# Editing an antibody Fv against a bacterial Panacea domain protein

The target is a bacterial antitoxin SocA-like Panacea domain-containing protein.

Target sequence: MNTAFQVADYFLHKASQEEDGSELISNLKLQKLIYYAQGFHLAMYGKPLFAEVIEAWTHGPVCPVLYHAKKQHKNEAVAPNPDFDASVFNKEQQDLLNEIYEVYGQFSAWKLRNLTHTESPWLDNIDSESNKVISHDDLKDYFKNQLN

Starting Fv, numbered sequentially along each chain: VH: DVQLQESGPSLVKPSQTLSLTCSVTGDFSTYSDYSWIRKFPGNRLEYMGYVEYDGDAYYNPSLKSRISITRDTSKNQYYLDLNSVTTEDTATYYCANNLFKYWGQGTLVTVSA VL: DIVLTQSPATLSVTPGNSVSLSCRASQSIDKLLHWYQQKSHESPRLLIKYSTRLASGIPSRFSGSGSGTDFTLSINSVETEDFGMYFCQQQFSLPYTFGGGTKLEIK

Folding the sequences together gives this model.
């Protein structure tokens, strides 16, 4: 099982490989990409890609441990990890992460925020006063319906 | 469980700075944002801006450089400063949480010589 | 800014009858549209969030519908405590904006 940091490093590496990428990845956008990666991984393979929790925050799903590690990059670009190693992911996981990046990576952080605000994992957990954790079951149930 | 209360002057002279405080009790979330909204005579509502839990703020462009929204995490208080007020800034001012579920009672501020 | 146009400006109704209030956005806002009630000398009260979701503690006679640009708040069998102002608000883009309001009054 991987970590949310390894998944984030994968997306940051993908962005750095774009020829003169017109759009850099902010902390907010990074949170959304890893959320989609976890959700689809749970739906496709029945188990989490990473163990760190995802919570429902004002501007969408967030992995707090990753967010705080990257918080100086709020709307600014997050630097790629120079020690990035793609081999921590198997072929199926790399294919999934590439698909997530291609489909969702094209959107701005604010567009991704708006998408998540119409999806049940966030909607069903945002009003909780004691526990904003988005469960693996919530993610799996929603994202199974998104597979085609 | 969350309660918000606005406080500050009810009368401010033109060209002065309007300063209001939002006091929050019962909020156990670490990552809450708070907003300021005002209601003009005639029932027009205007969103003024918000401050994030880490202190970053958004301001409505209509208020440009006149507005500042800040927070004191140790007191769980949120502040609105509006500079160079005119009679057109006469309104009822509200603070609200990030979901607009909890609102303060509102405070009427009159700008008059 | 996204303009929200509410209609009618005033709606007169006899208690027990049902009504619908309209909010139209100047561009698509998906379902990021919220409804509030405000009575005289009170703060706004959240009724409906994300176009269709009933807020906690709100009676089931309130419901919402719509997506994109056209949204409706429905009150089934209006009660006397329902009279007051109703506002829509979008949270699709900053600055967030409010509609001009509909006054619901006794006929």
């Amino acid at each position: 099982m991987n970590t949310a940091f390894q998944v984030a490093d994968y997306f940051l590496h993908k962005a750095s490989q774009e020829e003169d990428g017109s759009e850099l990845i902010s902390n907010l956008k990074l949170q959304k990409l890893i959320y989609y990666a976890q959700g689809f991984h749970l739906a496709m393979y029945g188990k989490p890609l990473f163990a760190e929790v995802i919570e429902a925050w004002t501007h969408g799903p967030v992995c707090p441990v990753l967010y705080h590690a990257k918080k100086q990059h709020k709307n600014e670009a997050v630097a790629p990890n120079p020690d990035f190693d793609a081999s921590v992911f198997n072929k199926e996981q790399q294919d999934l992460l590439n698909e997530i990046y291609e489909v969702y990576g094209q959107f701005s952080a604010w567009k991704l925020r708006n998408l998540t605000h119409t999806e049940s994992p966030w909607l069903d957990n945002i009003d909780s006063e004691s526990n904003k954790v988005i469960s693996h079951d919530d993610l799996k149930d929603y994202f199974k319906n998104q597979l085609n | 469980d969350v309660q918000l209360q606005e406080s500050g002057p009810s009368l401010v002279k033109p060209s002065q700075t309007l300063s209001l405080t939002c006091s929050v009790t019962g909020d156990f979330s670490t990552y809450s944002d708070y907003s300021w909204i005002r209601k003009f005579p005639g029932n027009r509502l205007e969103y003024m801006g918000y401050v994030e839990y880490d202190g970053d703020a958004y301001y409505n462009p209509s208020l440009k450089s006149r507005i500042s929204i800040t927070r004191d995490t140790s007191k769980n208080q949120y502040y609105l400063d509006l500079n160079s007020v005119t009679t057109e800034d006469t309104a009822t001012y509200y603070c609200a949480n990030n979901l607009f579920k909890y609102w303060g009672q509102g405070t009427l501020v009159t700008v008059s010589a | 800014d996204i303009v929200l146009t509410q209609s009618p400006a005033t709606l007169s109704v006899t208690p027990g009858n049902s009504v619908s209030l309209s909010c139209r956005a100047s561009q698509s806002i998906d379902k990021l549209l919220h409804w509030y009630q405000q009575k005289s000398h009170e703060s706004p009260r959240l009724l409906i969030k994300y176009s269709t979701r009933l807020a906690s503690g709100i009676p089931s006679r309130f419901s919402g519908s719509g997506s994109g640009t056209d949204f409706t708040l429905s009150i089934n069998s209006v009660e006397t405590e329902d009279f007051g102002m109703y506002f829509c608000q979008q949270q699709f883009s900053l600055p967030y904006t409010f509609g001009g309001g509909t006054k619901l009054e006794i006929k």

All structures and changes in binding described here are computed predictions, unconfirmed by measurement.

## Heavy-chain Y31 and the light-chain loops

Round 1 combines heavy-chain Y31→S with light-chain D30→K, K49→H and Y50→V. Y31, in CDR-H1, lies against target W57 and H68 and hydrogen-bonds to H68. In the light chain, D30 grazes target K111, K49 forms a salt bridge with target D127, and Y50 rests on target W122 and L123. The result is a large predicted loss. The variant cannot be placed reliably on the target, so the cause is uncertain, though removing aromatic rings and a charge pair together is plausibly costly.

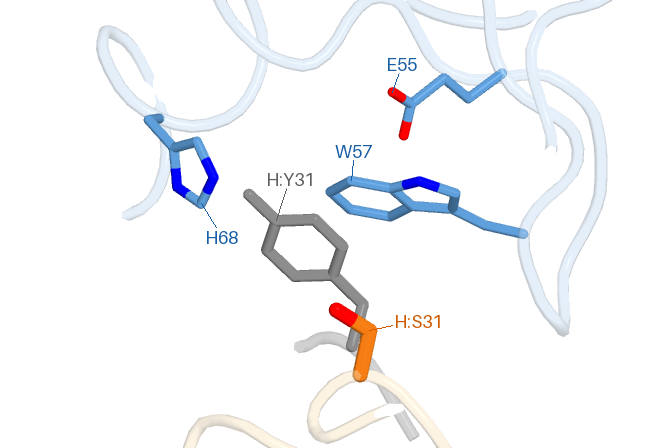
Heavy-chain Y31→S overlaid on the earlier pose, with the old side chain gray, the new one orange, and target E55, W57 and H68 blue. Only one of the repeated predictions is pictured each time, with dashes for its possible hydrogen bonds; the discussion ignores those that don't recur across predictions.

Round 2 tries heavy-chain Y31→P and L99→H with light-chain L32→Y. Besides the Y31 contacts, these involve L99 against target I126 and L32 against target N114 and H117. A large loss is again predicted, and the starting design remains the current lead. No dependable pose emerges. Both rounds remove Y31, which makes that position a suspect without isolating it.

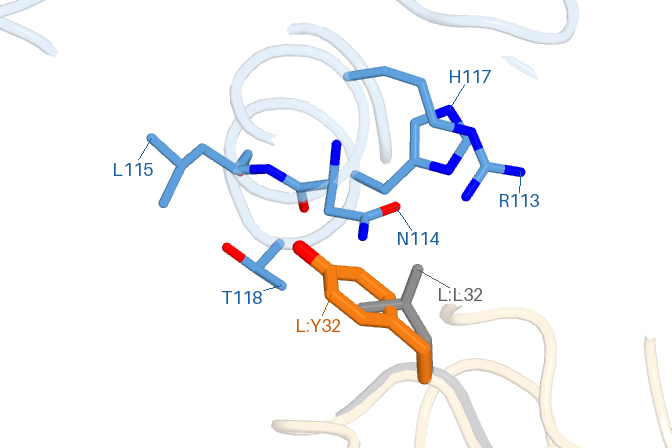
Light-chain L32→Y overlaid on the earlier pose, near target N114, H117 and T118.

Round 3 makes heavy-chain S29→D and E52→D with light-chain L32→H and F92→D. Beforehand, S29 only brushes target K132, E52 pairs with target K74, and L32 and F92 both lean on target N114. The edits bring a predicted gain and are carried forward.

Heavy-chain D29 now forms a salt bridge with target K132, while the shorter D52 loses target K74. Light-chain H32 hydrogen-bonds to the backbone of target N114 and touches target T118. Light-chain D92 gives up the ring's packing, but its backbone still bonds to target W110 and N114. No single edit can be credited.

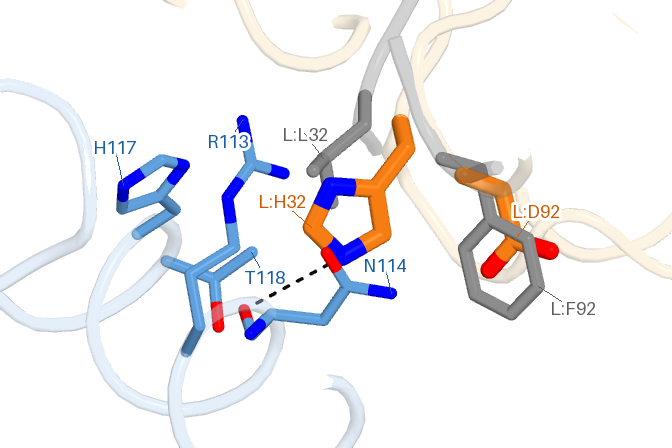
Light-chain L32→H and F92→D beside target R113, N114, H117 and T118.

Round 4 applies heavy-chain D29→S and light-chain H32→L and D92→E, at the residues that now engage target K132, N114 and W110. Predicted binding is about the same, so the current lead stands. The bridge to target K132 and the histidine's hydrogen bond disappear, while E92 keeps the backbone bonds. The lost contacts therefore seem dispensable, and the earlier gain may owe more to heavy-chain D52 or to replacing light-chain F92 with an acid.

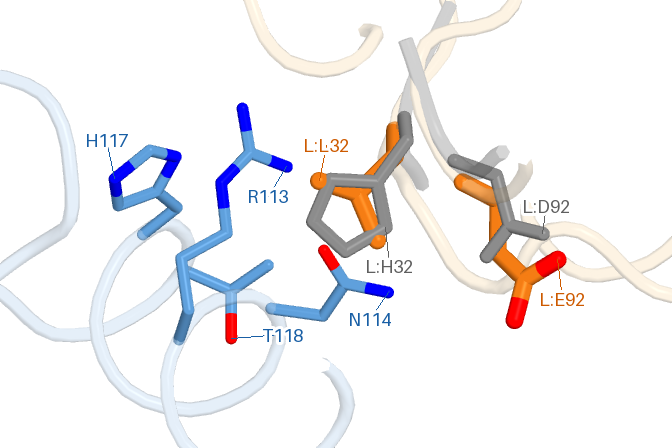
Light-chain H32→L and D92→E beside target R113, N114, H117 and T118.

## The heavy chain at the target's W57–H59 loop

Round 5 changes only heavy-chain S32→T, where the serine makes marginal contact with target T58. A predicted gain follows, and T32 joins the current lead. The threonine hydrogen-bonds to target T58, and neighboring heavy-chain Y31 gains a backbone-to-backbone bond with that residue, although heavy-chain N98 no longer packs against it. Threonine's branch restricts its motion and may hold the hydroxyl in a better position for bonding.

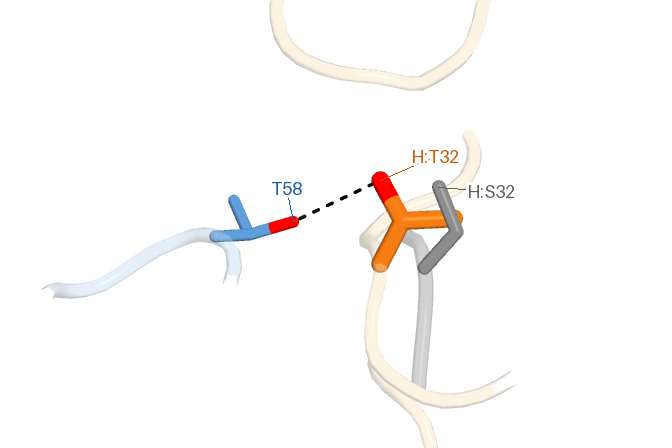
Heavy-chain S32→T beside target T58.

Round 6 introduces heavy-chain Y31→W, D33→Q and Y50→T. Y31 contacts target W57 and T58, D33 sits against target H59 and hydrogen-bonds to it, and Y50 has no consistent target contact. The predicted loss is large. With no trustworthy pose, any explanation is tentative: tryptophan may crowd the site, or the longer, neutral glutamine may suit target H59 poorly.

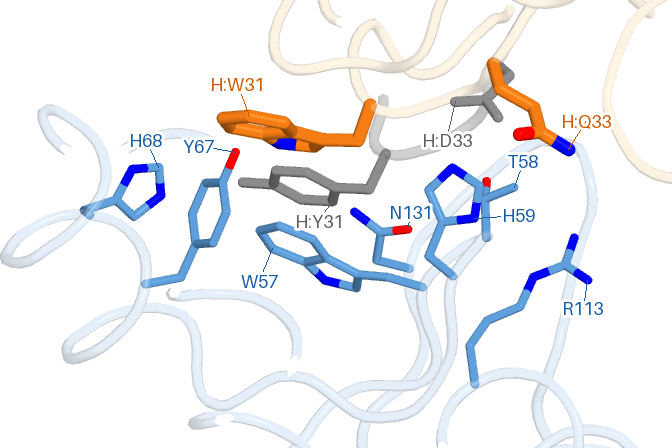
Heavy-chain Y31→W and D33→Q near target W57, T58, H59 and H68.

Round 7 brings heavy-chain Y53→F and D54→E in CDR-H2 together with N98→G in CDR-H3. In the current lead, Y53 has no stable contact, D54 hydrogen-bonds to target Y67, and N98 grazes target I126. This set yields a predicted gain and becomes the current lead.

F53 settles against target W57 and Y67, E54 keeps the bond to target Y67, and G98 just reaches target T58. Heavy-chain L99 regains contact with target I126, while Y31 loses its backbone-to-backbone bond. A less polar ring may suit this aromatic patch, and glycine may let CDR-H3 adjust, but the effects are not separated.

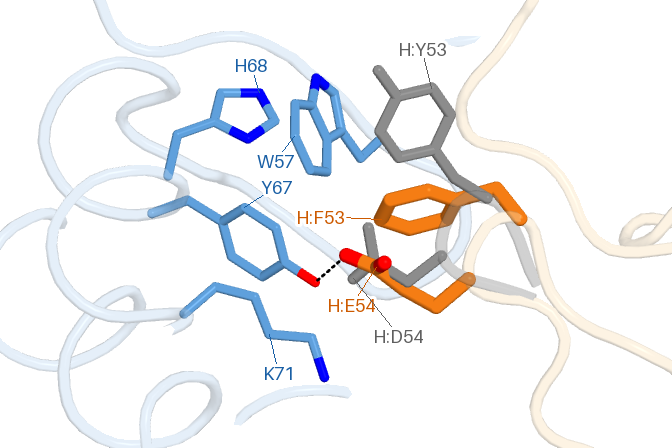
Heavy-chain Y53→F and D54→E near target W57, Y67, H68 and K71.

## Polar side chains on both chains

Round 8 tests light-chain Y96→F in CDR-L3, where tyrosine rests on target W110 and hydrogen-bonds to target R113. Predicted binding holds level, and the edit is not kept. F96 retains the packing, but target R113 loses its bonds to this side chain and to the backbone of light-chain Q91. Those bonds apparently add little net benefit.

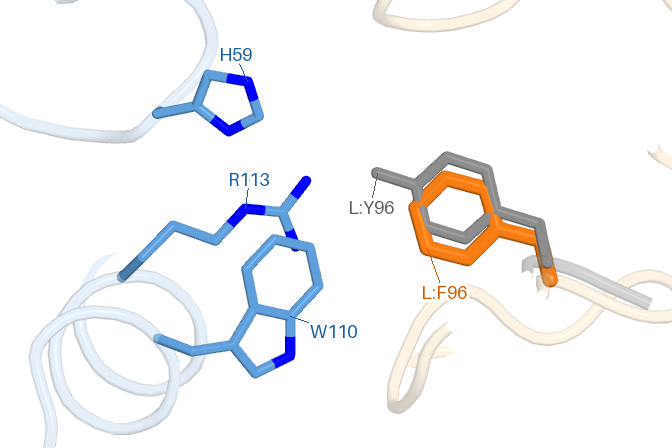
Light-chain Y96→F among target H59, W110 and R113.

Round 9 makes light-chain T52→N at a CDR-L2 position with no persistent target contact. The prediction is essentially unchanged, and T52 stays. Asparagine does not engage the target either, which probably explains the indifference.

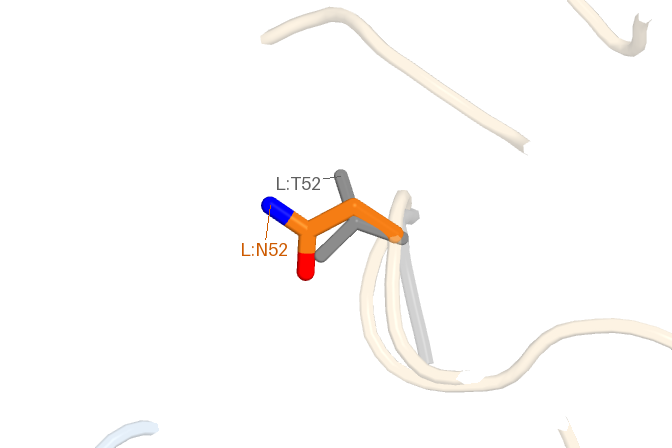
Light-chain T52→N, with no target residue close enough to show.

Round 10 applies heavy-chain T32→I to the threonine that hydrogen-bonds to target T58. The outcome is a predicted loss. Isoleucine only skims target T58, and heavy-chain L99 also loses its packing there. Since isoleucine is branched but has no hydroxyl, and serine has the hydroxyl but no branch, the site seems to favor both features in a small side chain.

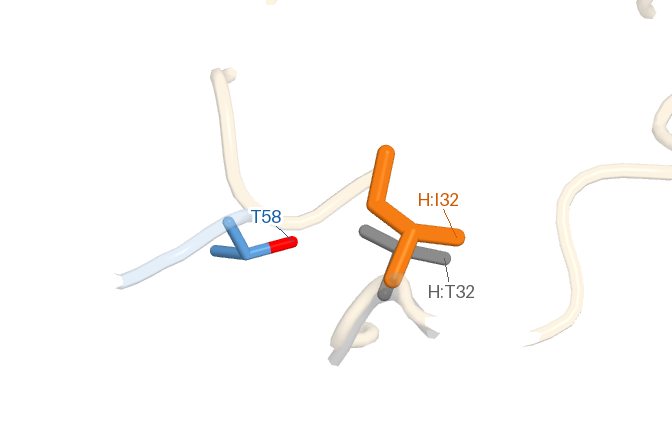
Heavy-chain T32→I beside target T58.

Round 11 tries light-chain R53→M, where arginine lies along target L123 and forms a salt bridge with target D124. Neither gain nor loss is predicted, so R53 remains. Methionine preserves the nonpolar contact without the charge pair. The bridge may contribute little because pairing charges also strips them of water.

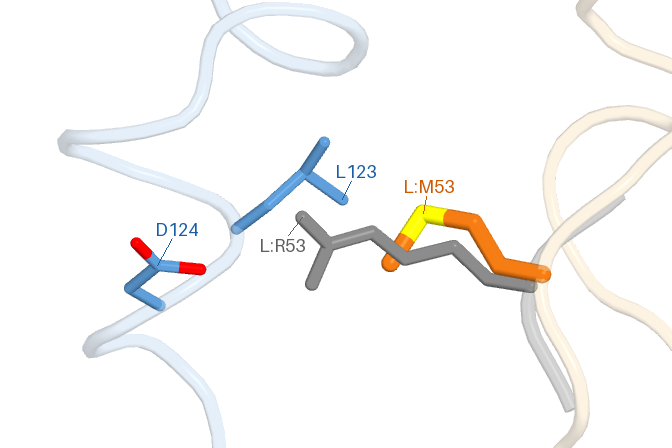
Light-chain R53→M beside target L123 and D124.

## The binder's acidic residues and their surroundings

Round 12 combines heavy-chain D29→Y, D33→T and F53→Y. D29 pairs with target K132, D33 bonds to target H59, and F53 covers target W57 and Y67. Together the edits produce a large predicted loss.

Y29 rests on target K132 without a charge pair, T33 contacts target T58 instead of H59, and Y53 keeps only target Y67. A new salt bridge from heavy-chain E54 to target K71 does not compensate. Because the bridge to target K132 looks dispensable in round 4, and earlier leads carry Y53, losing D33 is a plausible main cause, though it is never edited alone.

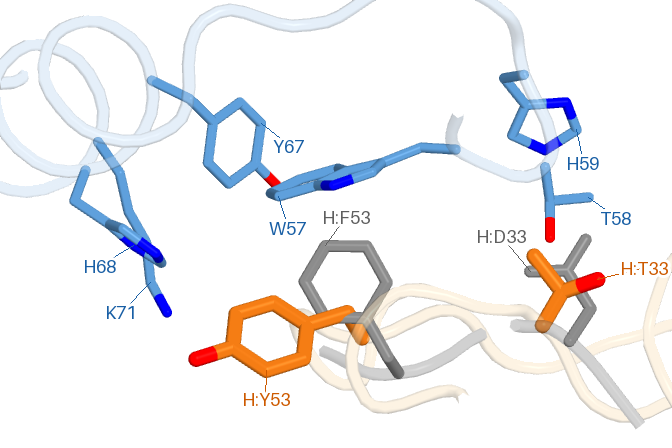
Heavy-chain F53→Y and D33→T near target W57, T58, H59 and Y67.

Round 13 isolates light-chain D92→E. The aspartate bonds to target W110 and N114 through its backbone, and to N114 through its side chain too. Predicted binding is about even, leaving D92 in place. Glutamate reproduces these bonds, suggesting that either acid's length fits.

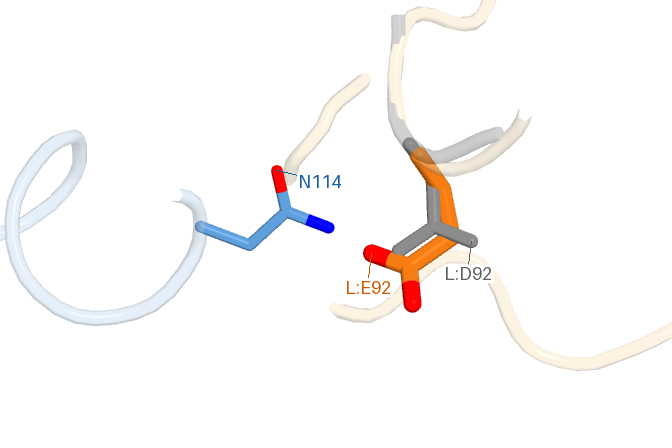
Light-chain D92→E beside target N114.

Round 14 makes heavy-chain D29→P and E54→D with light-chain R53→Q and D92→V. The old side chains bond to target K132, Y67, D124 and N114, respectively. A loss is predicted, and the edits are dropped.

P29 lies against target S128, E129 and S130, and D54 keeps its hydrogen bond while adding a bridge to target K71. However, Q53 scarcely reaches target L123, V92 retains only backbone bonds, and the bridges to target K132, D124 and D127 are gone. A loosened light-chain contact may outweigh the heavy-chain additions, but the contacts do not single out an edit.

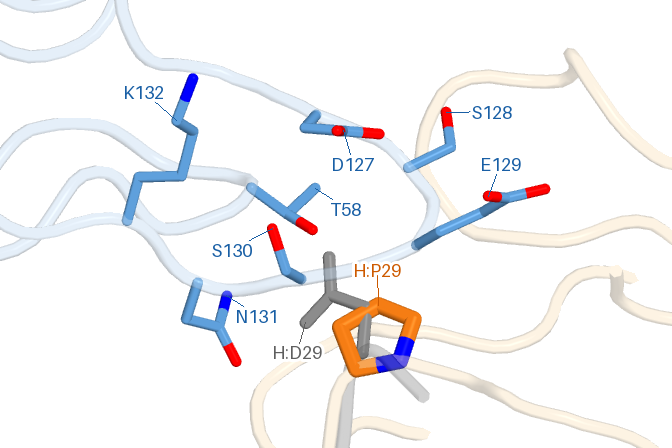
Heavy-chain D29→P near target S128, E129, S130 and K132.

## The whole interface

The best design is the lead from round 7, a large predicted gain over the start. It carries heavy-chain S29→D, S32→T, E52→D, Y53→F, D54→E and N98→G, with light-chain L32→H and F92→D.

Final Fv: VH: DVQLQESGPSLVKPSQTLSLTCSVTGDFDTYTDYSWIRKFPGNRLEYMGYVDFEGDAYYNPSLKSRISITRDTSKNQYYLDLNSVTTEDTATYYCANGLFKYWGQGTLVTVSA VL: DIVLTQSPATLSVTPGNSVSLSCRASQSIDKHLHWYQQKSHESPRLLIKYSTRLASGIPSRFSGSGSGTDFTLSINSVETEDFGMYFCQQQDSLPYTFGGGTKLEIK

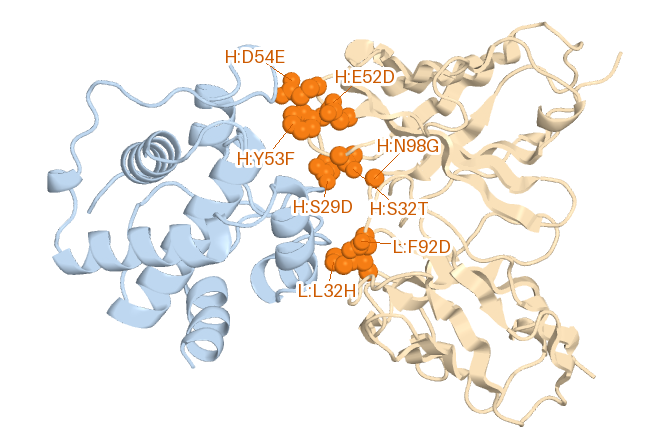
The final complex, with the target pale blue, the binder pale orange, and side chains that differ from the start as orange spheres.

The predictions favor a close heavy-chain fit to the target's W57–H59 loop. The clearest preference is for heavy-chain T32, whose hydroxyl meets target T58. Grouped edits also support heavy-chain Y31 against target W57 and H68, D33 at target H59, and F53 against target W57 and Y67. Nonpolar packing continues across the interface, with heavy-chain L99 and light-chain Y50 around target W122, and light-chain L94 and Y96 on target W110.

The light chain allows some latitude: either acid at 92, tyrosine or phenylalanine at 96, and arginine or methionine at 53. The predictions disfavor isoleucine at heavy-chain 32 and every tested combination that replaces heavy-chain Y31 or D33. They also caution against judging a design by its salt bridges, since those to target K132 and D124 can each be lost with little predicted effect.